Recognition of an Apea-like HEPN domain by a helical minibinder

The target is an Apea-like HEPN domain-containing protein from Mesorhizobium, possibly represented here by a single domain.

Target sequence: MERPKSVSEMLERYDSDFYEPIGRLIMQFGFLEFHIDHWLSALGADQPKLRKANNLNNKITLYGQIIDQHTTEPNDLAERDRLVQQMRELNTFRNRVVHGPWSVYLGEKKAWQKLSVNRQNATHQFFEVTADVIRAAASDLAKIQVEASHFAFGFLVPKKA

The starting binder has 63 residues: EREEILRELRELARETKSEKVRSWLEYIIEKVEEYARSGDPILDRKMLQYARSAIFTVRESMR

Structure prediction before any mutation:
């Protein structure tokens, strides 16, 4: 992996490699939050709880909880759990991308985020992020959002008598 | 605006191979039309915004 030779080259690599994938990811999370708000309203979520849910992770939790009001079937609850877990994992990834310090010294297509996970044993964790990984996350999020929306839709359709 | 959104939703519903996606798009089409008839311009606008975001999401999911 080749290090950039100057600050100017470093900034060019960052600008050209990551802005578009980060933009896709951010836009898709905005759409996820809007769709979750729609499904919570359509499924009858408690208005005080909705007003208190001021971030996406809280809304994902409410999405999972509202399903308990619409089904007791084990297959439905397992699907709910899968969808909630996948949305949380992708949201955790988004938070790492948005909030972490970036280093471009690792090369044109890579960045590192330093994580300090335990001061008692002086360990640090890094994760490697490429533009392709960010693009894949945006695509995965869109697929999960379609699945979560279809799943919620199933509880709005009256069962045949 | 509404007619273009409906046209695009119907096109996606015909093109997709996923029954889950098709069912969801058909729900959205029904709600767009229902809210247009409702006489509530706030609900109508919100449903159109939801429909636009759904079109984008479906296209992104197909990449």
């Amino acid at each position: 992996m080749e290090r950039p030779k100057s600050v100017s080259e470093m900034l060019e690599r960052y600008d050209s490699d990551f802005y578009e994938p980060i933009g896709r990811l951010i836009m898709q999370f905005g759409f996820l939050e809007f769709h979750i708000d729609h499904w919570l309203s359509a499924l009858g979520a408690d208005q005080p709880k909705l007003r208190k849910a001021n971030n996406l992770n809280n809304k994902i939790t409410l999405y999972g909880q509202i399903i308990d009001q619409h089904t007791t079937e084990p297959n439905d609850l397992a699907e709910r759990d899968r969808l909630v877990q996948q949305m949380r994992e992708l949201n955790t990834f988004r938070n790492r991308v948005v909030h972490g310090p970036w280093s471009v010294y690792l090369g044109e297509k890579k960045a590192w985020q330093k994580l300090s996970v335990n001061r008692q044993n002086a360990t640090h964790q890094f994760f490697e992020v490429t533009a392709d990984v960010i693009r894949a996350a945006a695509s995965d999020l869109a697929k999960i959002q379609v699945e979560a929306s279809h799943f919620a839709f199933g509880f709005l359709v009256p069962k045949k008598a | 605006e509404r007619e273009e959104i409906l046209r695009e939703l119907r096109e996606l519903a015909r093109e997709t191979k996923s029954e889950k996606v098709r069912s969801w798009l058909e729900y959205i089409i029904e709600k767009v039309e229902e809210y247009a008839r409702s006489g509530d311009p706030i609900l109508d606008r919100k449903m159109l915004q939801y429909a636009r975001s759904a079109i984008f999401t479906v296209r992104e999911s197909m990449r």

The site is largely helical. On the target, an aromatic stretch of Phe31, Phe34, His35, His38 and Trp39 adjoins a surface formed by Ala142, Gln145, Val146, His150 and Phe153, with Arg24 at one edge. The binder meets it with its second and third helices. All structures and changes in binding are computed, not measured. Each design is made from the current lead, initially the starting binder, and edited positions always belong to the binder.

Val58Phe/Glu60Leu is predicted to bind worse than the current lead. Val58 only grazes the target's Val146, while Glu60 forms a salt bridge with the target's Arg24. Leucine cannot keep that pairing, and phenylalanine may need more room than is available. The variant has no reliable pose, so these explanations are inferences.

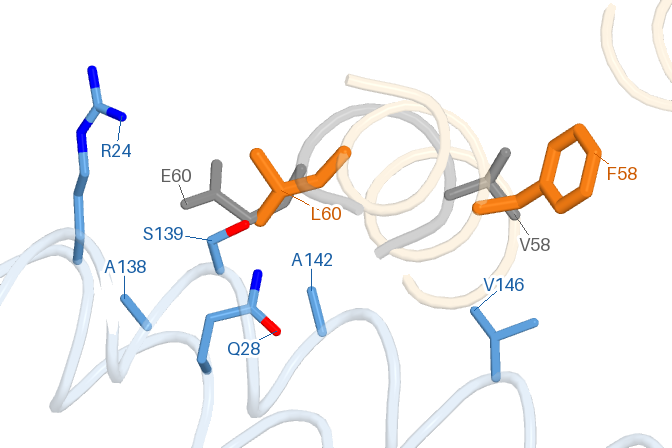
Val58Phe/Glu60Leu near the target's Arg24, Ala142 and Val146, with old side chains gray, new ones orange and target residues blue. Each close-up shows one of several predicted models, with close polar atoms joined by dashes; some don't hold up in repeat predictions, and the text doesn't count them.

Relative to the current lead, Lys20Leu/Ser61Asp makes a poorer predicted binder. Lys20 rests against the target's His150, and Ser61 against its Ala142 and Lys143. Aspartate might in principle pair with that lysine, but a charge so near a packed surface can be costly to desolvate. The variant's placement is uncertain.

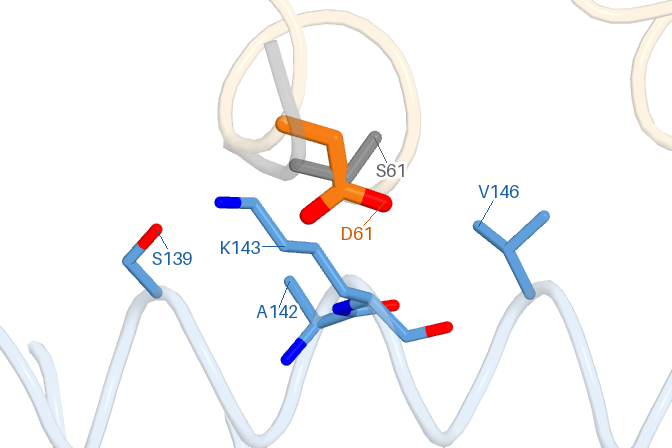
Ser61Asp, overlaid on the lead's pose, beside the target's Ala142 and Lys143.

Tyr27Phe/Ser53Ala seems, in the prediction, to diminish affinity. Each edit deletes a hydroxyl. Tyr27 lies against the target's Trp39 and Phe153, contacts that phenylalanine could plausibly keep. Ser53 touches the target's Phe31 and hydrogen-bonds to its His35, making that bond the likelier loss, although no dependable structure confirms it.

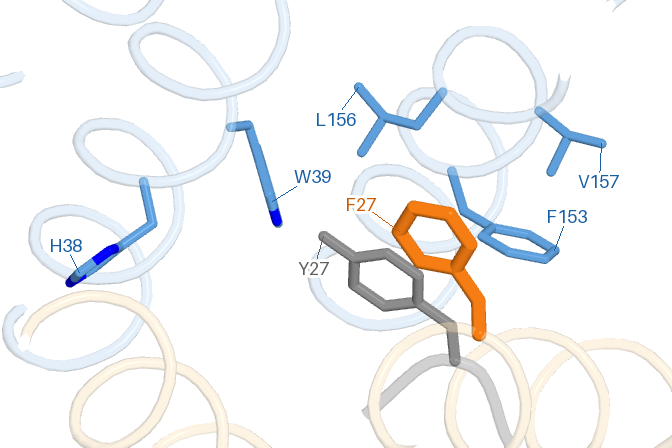
Tyr27Phe with the target's Trp39 and Phe153.

Tyr27Lys/Glu60Arg is predicted to be unfavorable for binding. Lysine replaces the ring that meets the target's Trp39 and Phe153, and arginine puts a positive charge where the target's Arg24 had an acidic partner. Either could explain why the binder finds no settled position.

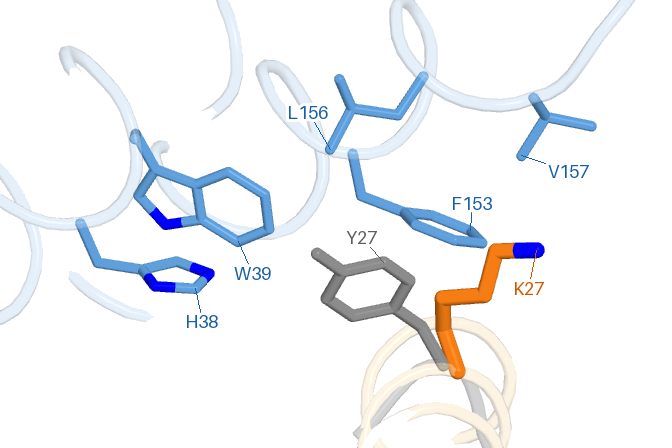
Tyr27Lys, superimposed on the lead's pose, near the target's Trp39 and Phe153.

The Phe56Asn/Thr57Lys variant, set against the current lead, is a weaker predicted binder. Phe56 covers the target's Met27 and Phe31. Thr57 sits against the target's Ala142 and hydrogen-bonds to its Gln28 and Gln145. The complex becomes uncertain, perhaps because an amide offers too little nonpolar surface and a long, charged chain fits poorly.

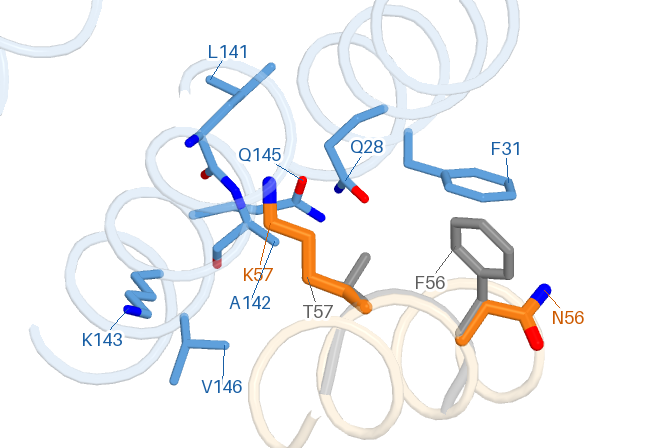
Phe56Asn/Thr57Lys, placed on the lead's pose, among the target's Gln28, Phe31, Ala142 and Gln145.

What Ser23Glu/Glu60Asp produces is weaker predicted binding. Ser23 lies at the fringe of the target's His150 and Phe153. Aspartate keeps the charge of Glu60 but is one methylene shorter, and may not reach the target's Arg24 as well. With no trustworthy pose, the two effects cannot be separated.

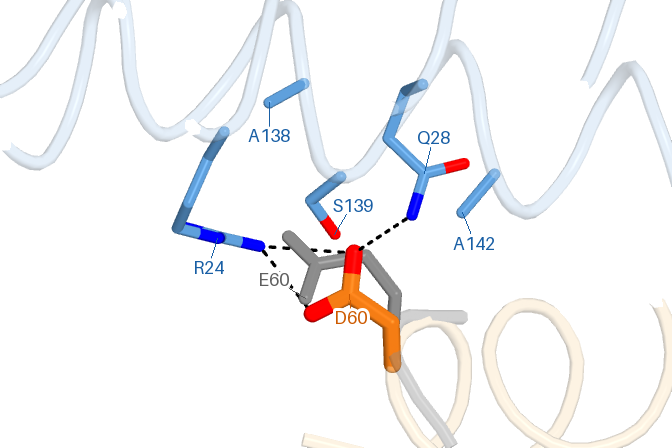
Glu60Asp with the target's Arg24, Gln28 and Ala142.

For Leu43Lys/Ser53Pro, the prediction is worse than for the current lead. Leu43 has no persistent contact with the target. Proline removes the hydroxyl that bonds to the target's His35 and, lacking a backbone NH, may also distort the third helix. No clear binding arrangement emerges.

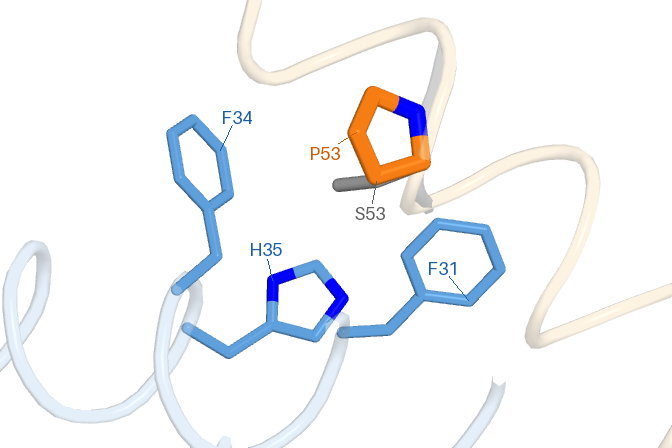
Ser53Pro beside the target's Phe31, Phe34 and His35.

Compared with the current lead, Val21Thr/Val58Ser gives a poorer binder in the calculation. Both valines only brush the target's Val146, so direct contacts do little to explain the loss of a defined pose. Two new hydroxyls might weaken the nonpolar packing between the binder's own helices.

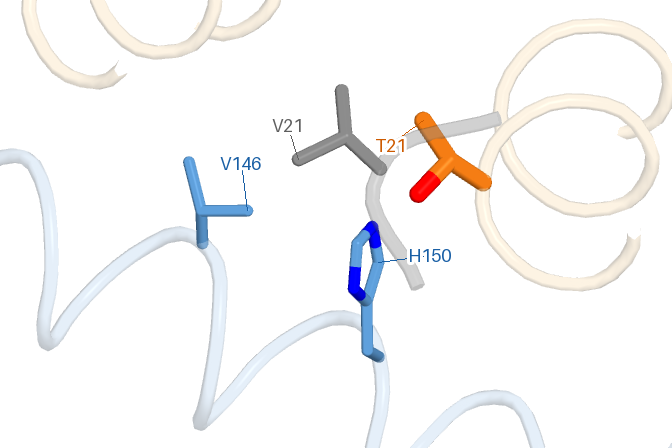
Val21Thr near the target's Val146 and His150.

Gln49Leu/Ser53Ala appears to lower the computed affinity. Gln49 leans on the target's Phe34, a seemingly reasonable neighbor for leucine, yet the variant cannot be placed with confidence. Ser53Ala has now accompanied two different edits with the same result, which suggests, without proving, that its bond to the target's His35 matters.

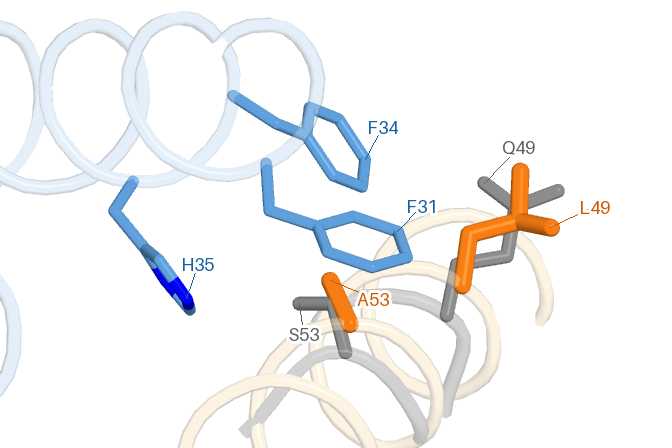
Gln49Leu/Ser53Ala with the target's Phe31, Phe34 and His35.

Met47Arg/Thr57Ser is unfavorable for modelled binding. Met47 makes only glancing contact with the target's His38. Serine keeps the hydroxyl of Thr57 but loses its methyl group, probably leaving less surface against the target's Ala142 and Gln145. The pose is unresolved, and the new arginine may also contribute.

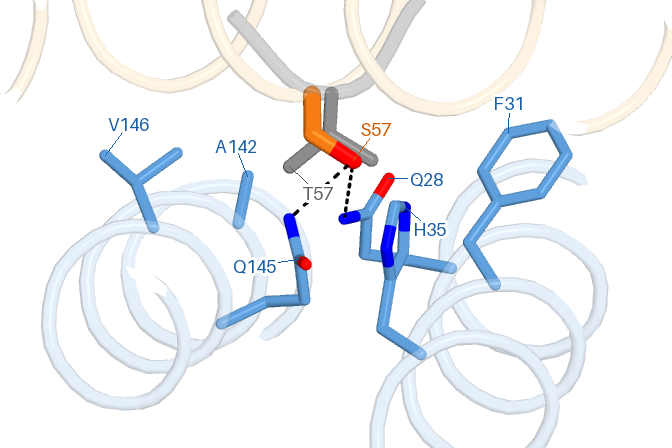
Thr57Ser among the target's Gln28, Ala142 and Gln145.

The Tyr50Trp/Arg63Leu variant is expected to bind more weakly than the current lead. Tyr50 fits against the target's His35, His38 and Trp39, hydrogen-bonding to the last, and a larger ring may crowd them. Leucine at the binder's terminus removes a like charge near the target's Arg24, but any relief is insufficient, and no convincing complex forms.

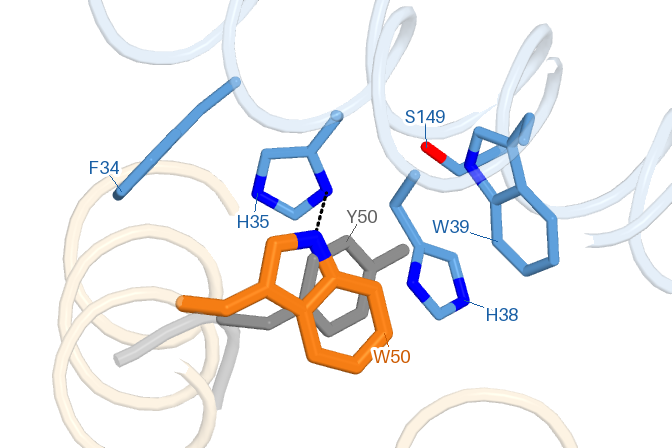
Tyr50Trp with the target's His35, His38 and Trp39.

Lys20Glu/Val21Leu yields weaker predicted binding. It reverses the charge that rests on the target's His150 and enlarges a side chain just short of its Val146. The binder's position becomes doubtful. Both replacements of Lys20 have fared poorly, although each came with a second edit.

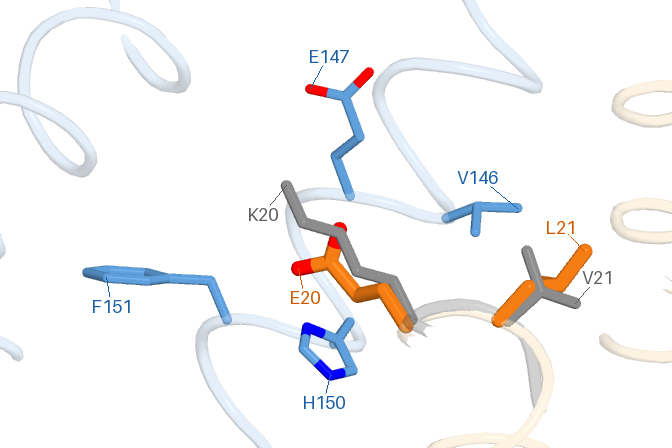
Lys20Glu/Val21Leu, overlaid on the lead's pose, near the target's Val146, Glu147 and His150.

With Val32Ile/Ser61Ala, predicted binding is about equivalent to that of the current lead. Position 32 stays clear of the target, and alanine meets the target's Ala142 and Lys143 just as serine does. The hydroxyl appears dispensable in this setting. The starting binder remains the lead.

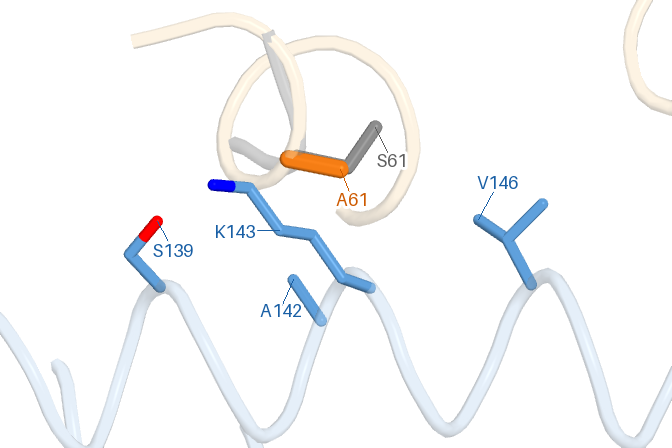
Ser61Ala beside the target's Ala142 and Lys143.

Relative to the current lead, Ser23Glu/Tyr50Leu makes a better predicted binder. Glutamate reaches the target's His150 and forms a hydrogen bond where serine was hardly in contact. Leu50 gives up the target's Trp39, keeps its His35 and His38, adds its Phe34, and makes a backbone hydrogen bond to His35. The binder's Tyr27 also gains a hydrogen bond to the target's His38.

A compact aliphatic group may suit this aromatic patch better than another ring, though the gain belongs to the pair. Since Ser23Glu appears here too, the earlier loss with Ser23Glu/Glu60Asp more likely comes from the aspartate. Both edits are carried into the new lead.

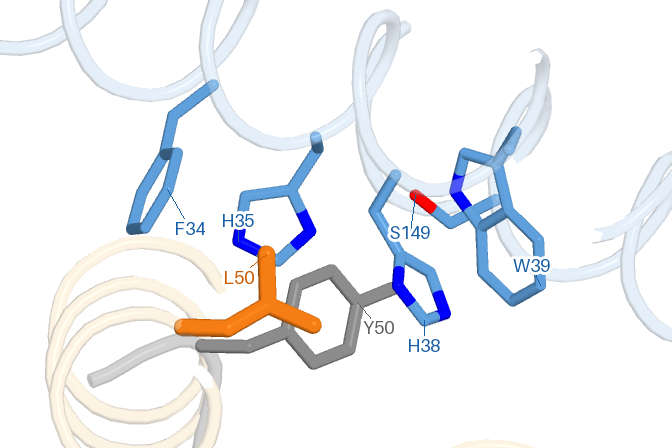
Tyr50Leu with the target's Phe34, His35, His38 and Trp39.

Val21Ala/Thr57Ile seems to enhance predicted affinity greatly. Ala21, like valine, only skims the target's Val146. Ile57 surrenders the hydrogen bonds to the target's Gln28 and Gln145, keeps packing against Ala142 and Gln145, and extends to Phe31 and His35. Isoleucine is branched like threonine but larger and nonpolar, so burying more surface probably outweighs the lost bonds. Neither edit is tested alone.

Nearby contacts shift as well. The binder's Trp24 moves from the target's Trp39 to its Phe153, and Glu60 gains the target's Gln28. Tyr27 loses its bond to the target's His38 and its contact with Leu156, while Lys20 approaches the like charge of the target's Arg82. This design becomes the current lead.

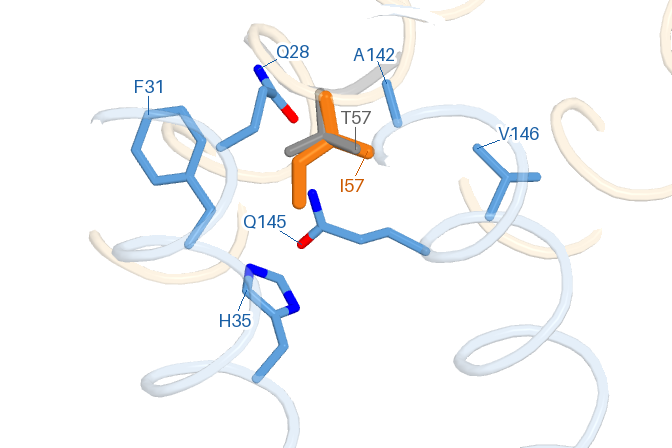
Thr57Ile among the target's Phe31, His35, Ala142 and Gln145.

Leu43Asn/Ser61Ala is strongly unfavorable for predicted binding, leaving no reliable pose. Ser61Ala was tolerated in an earlier background, so suspicion falls on Leu43Asn. Because Leu43 makes no lasting contact with the target, the interface does not explain the result. Asparagine, a poor helix former, may instead unsettle the binder itself.

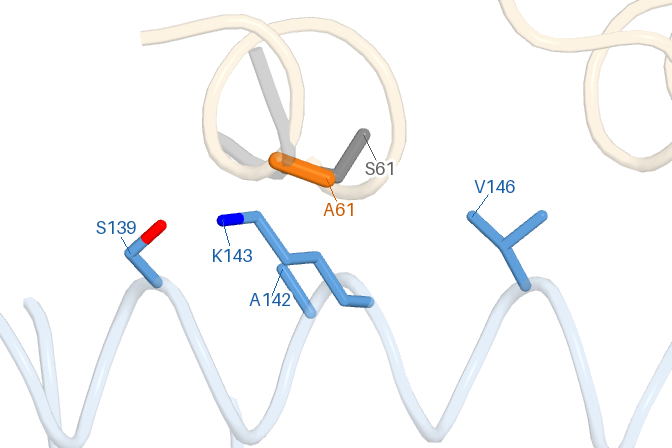
Ser61Ala, superimposed on the lead's pose, near the target's Ala142 and Lys143.

The Trp24Arg/Glu60Asp variant, set against the current lead, is a far weaker predicted binder. Trp24 spans the target's His35, Val146, Ser149 and Phe153, a broad surface that a flexible, charged arginine is unlikely to cover. Aspartate again shortens the partner of the target's Arg24. The binder's placement is uncertain, and either edit could be responsible.

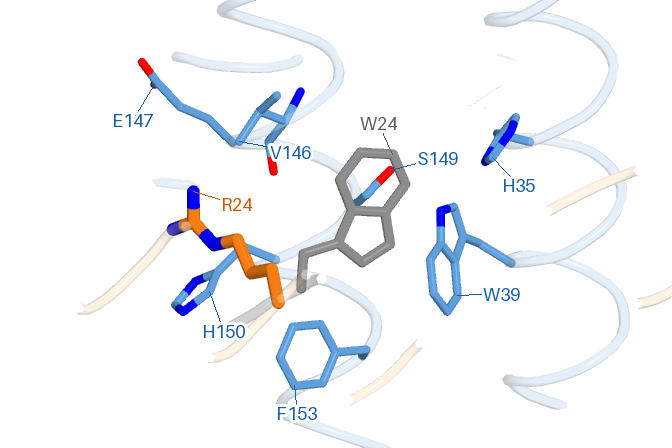
Trp24Arg, placed on the lead's pose, among the target's His35, Val146, Ser149 and Phe153.

The best design overall carries Val21Ala/Ser23Glu/Tyr50Leu/Thr57Ile. It is predicted to bind far better than the starting binder, with a confidently modelled interface.

Final sequence: EREEILRELRELARETKSEKAREWLEYIIEKVEEYARSGDPILDRKMLQLARSAIFIVRESMR

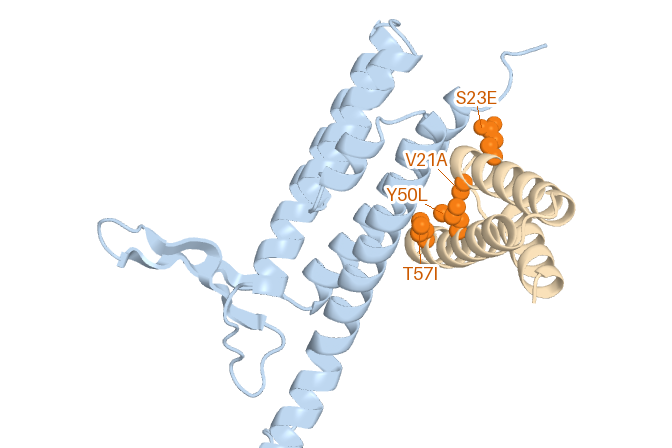
The final complex, with the target pale blue, the binder pale orange and the side chains that differ from the start as orange spheres.

For this target, the predictions favor a nonpolar center with a few well-placed polar groups. On the binder, that means aromatic residues at 24, 27 and 56, leucine at 50 against the target's Phe34, His35 and His38, and isoleucine at 57 between its Phe31 and Ala142. The favored polar residues are Ser53 for the target's His35, Glu23 for its His150, and a full-length Glu60 for its Arg24. Small side chains suit 21 and 61, and Lys20 and Leu43 are best retained.

The predictions disfavor positive charges at 24, 27 and 57, a bulkier ring at 50, loss of the hydroxyl at 53, and shortening, neutralizing or reversing the acid at 60. Because every edit was made in a pair, these preferences for individual positions remain inferences.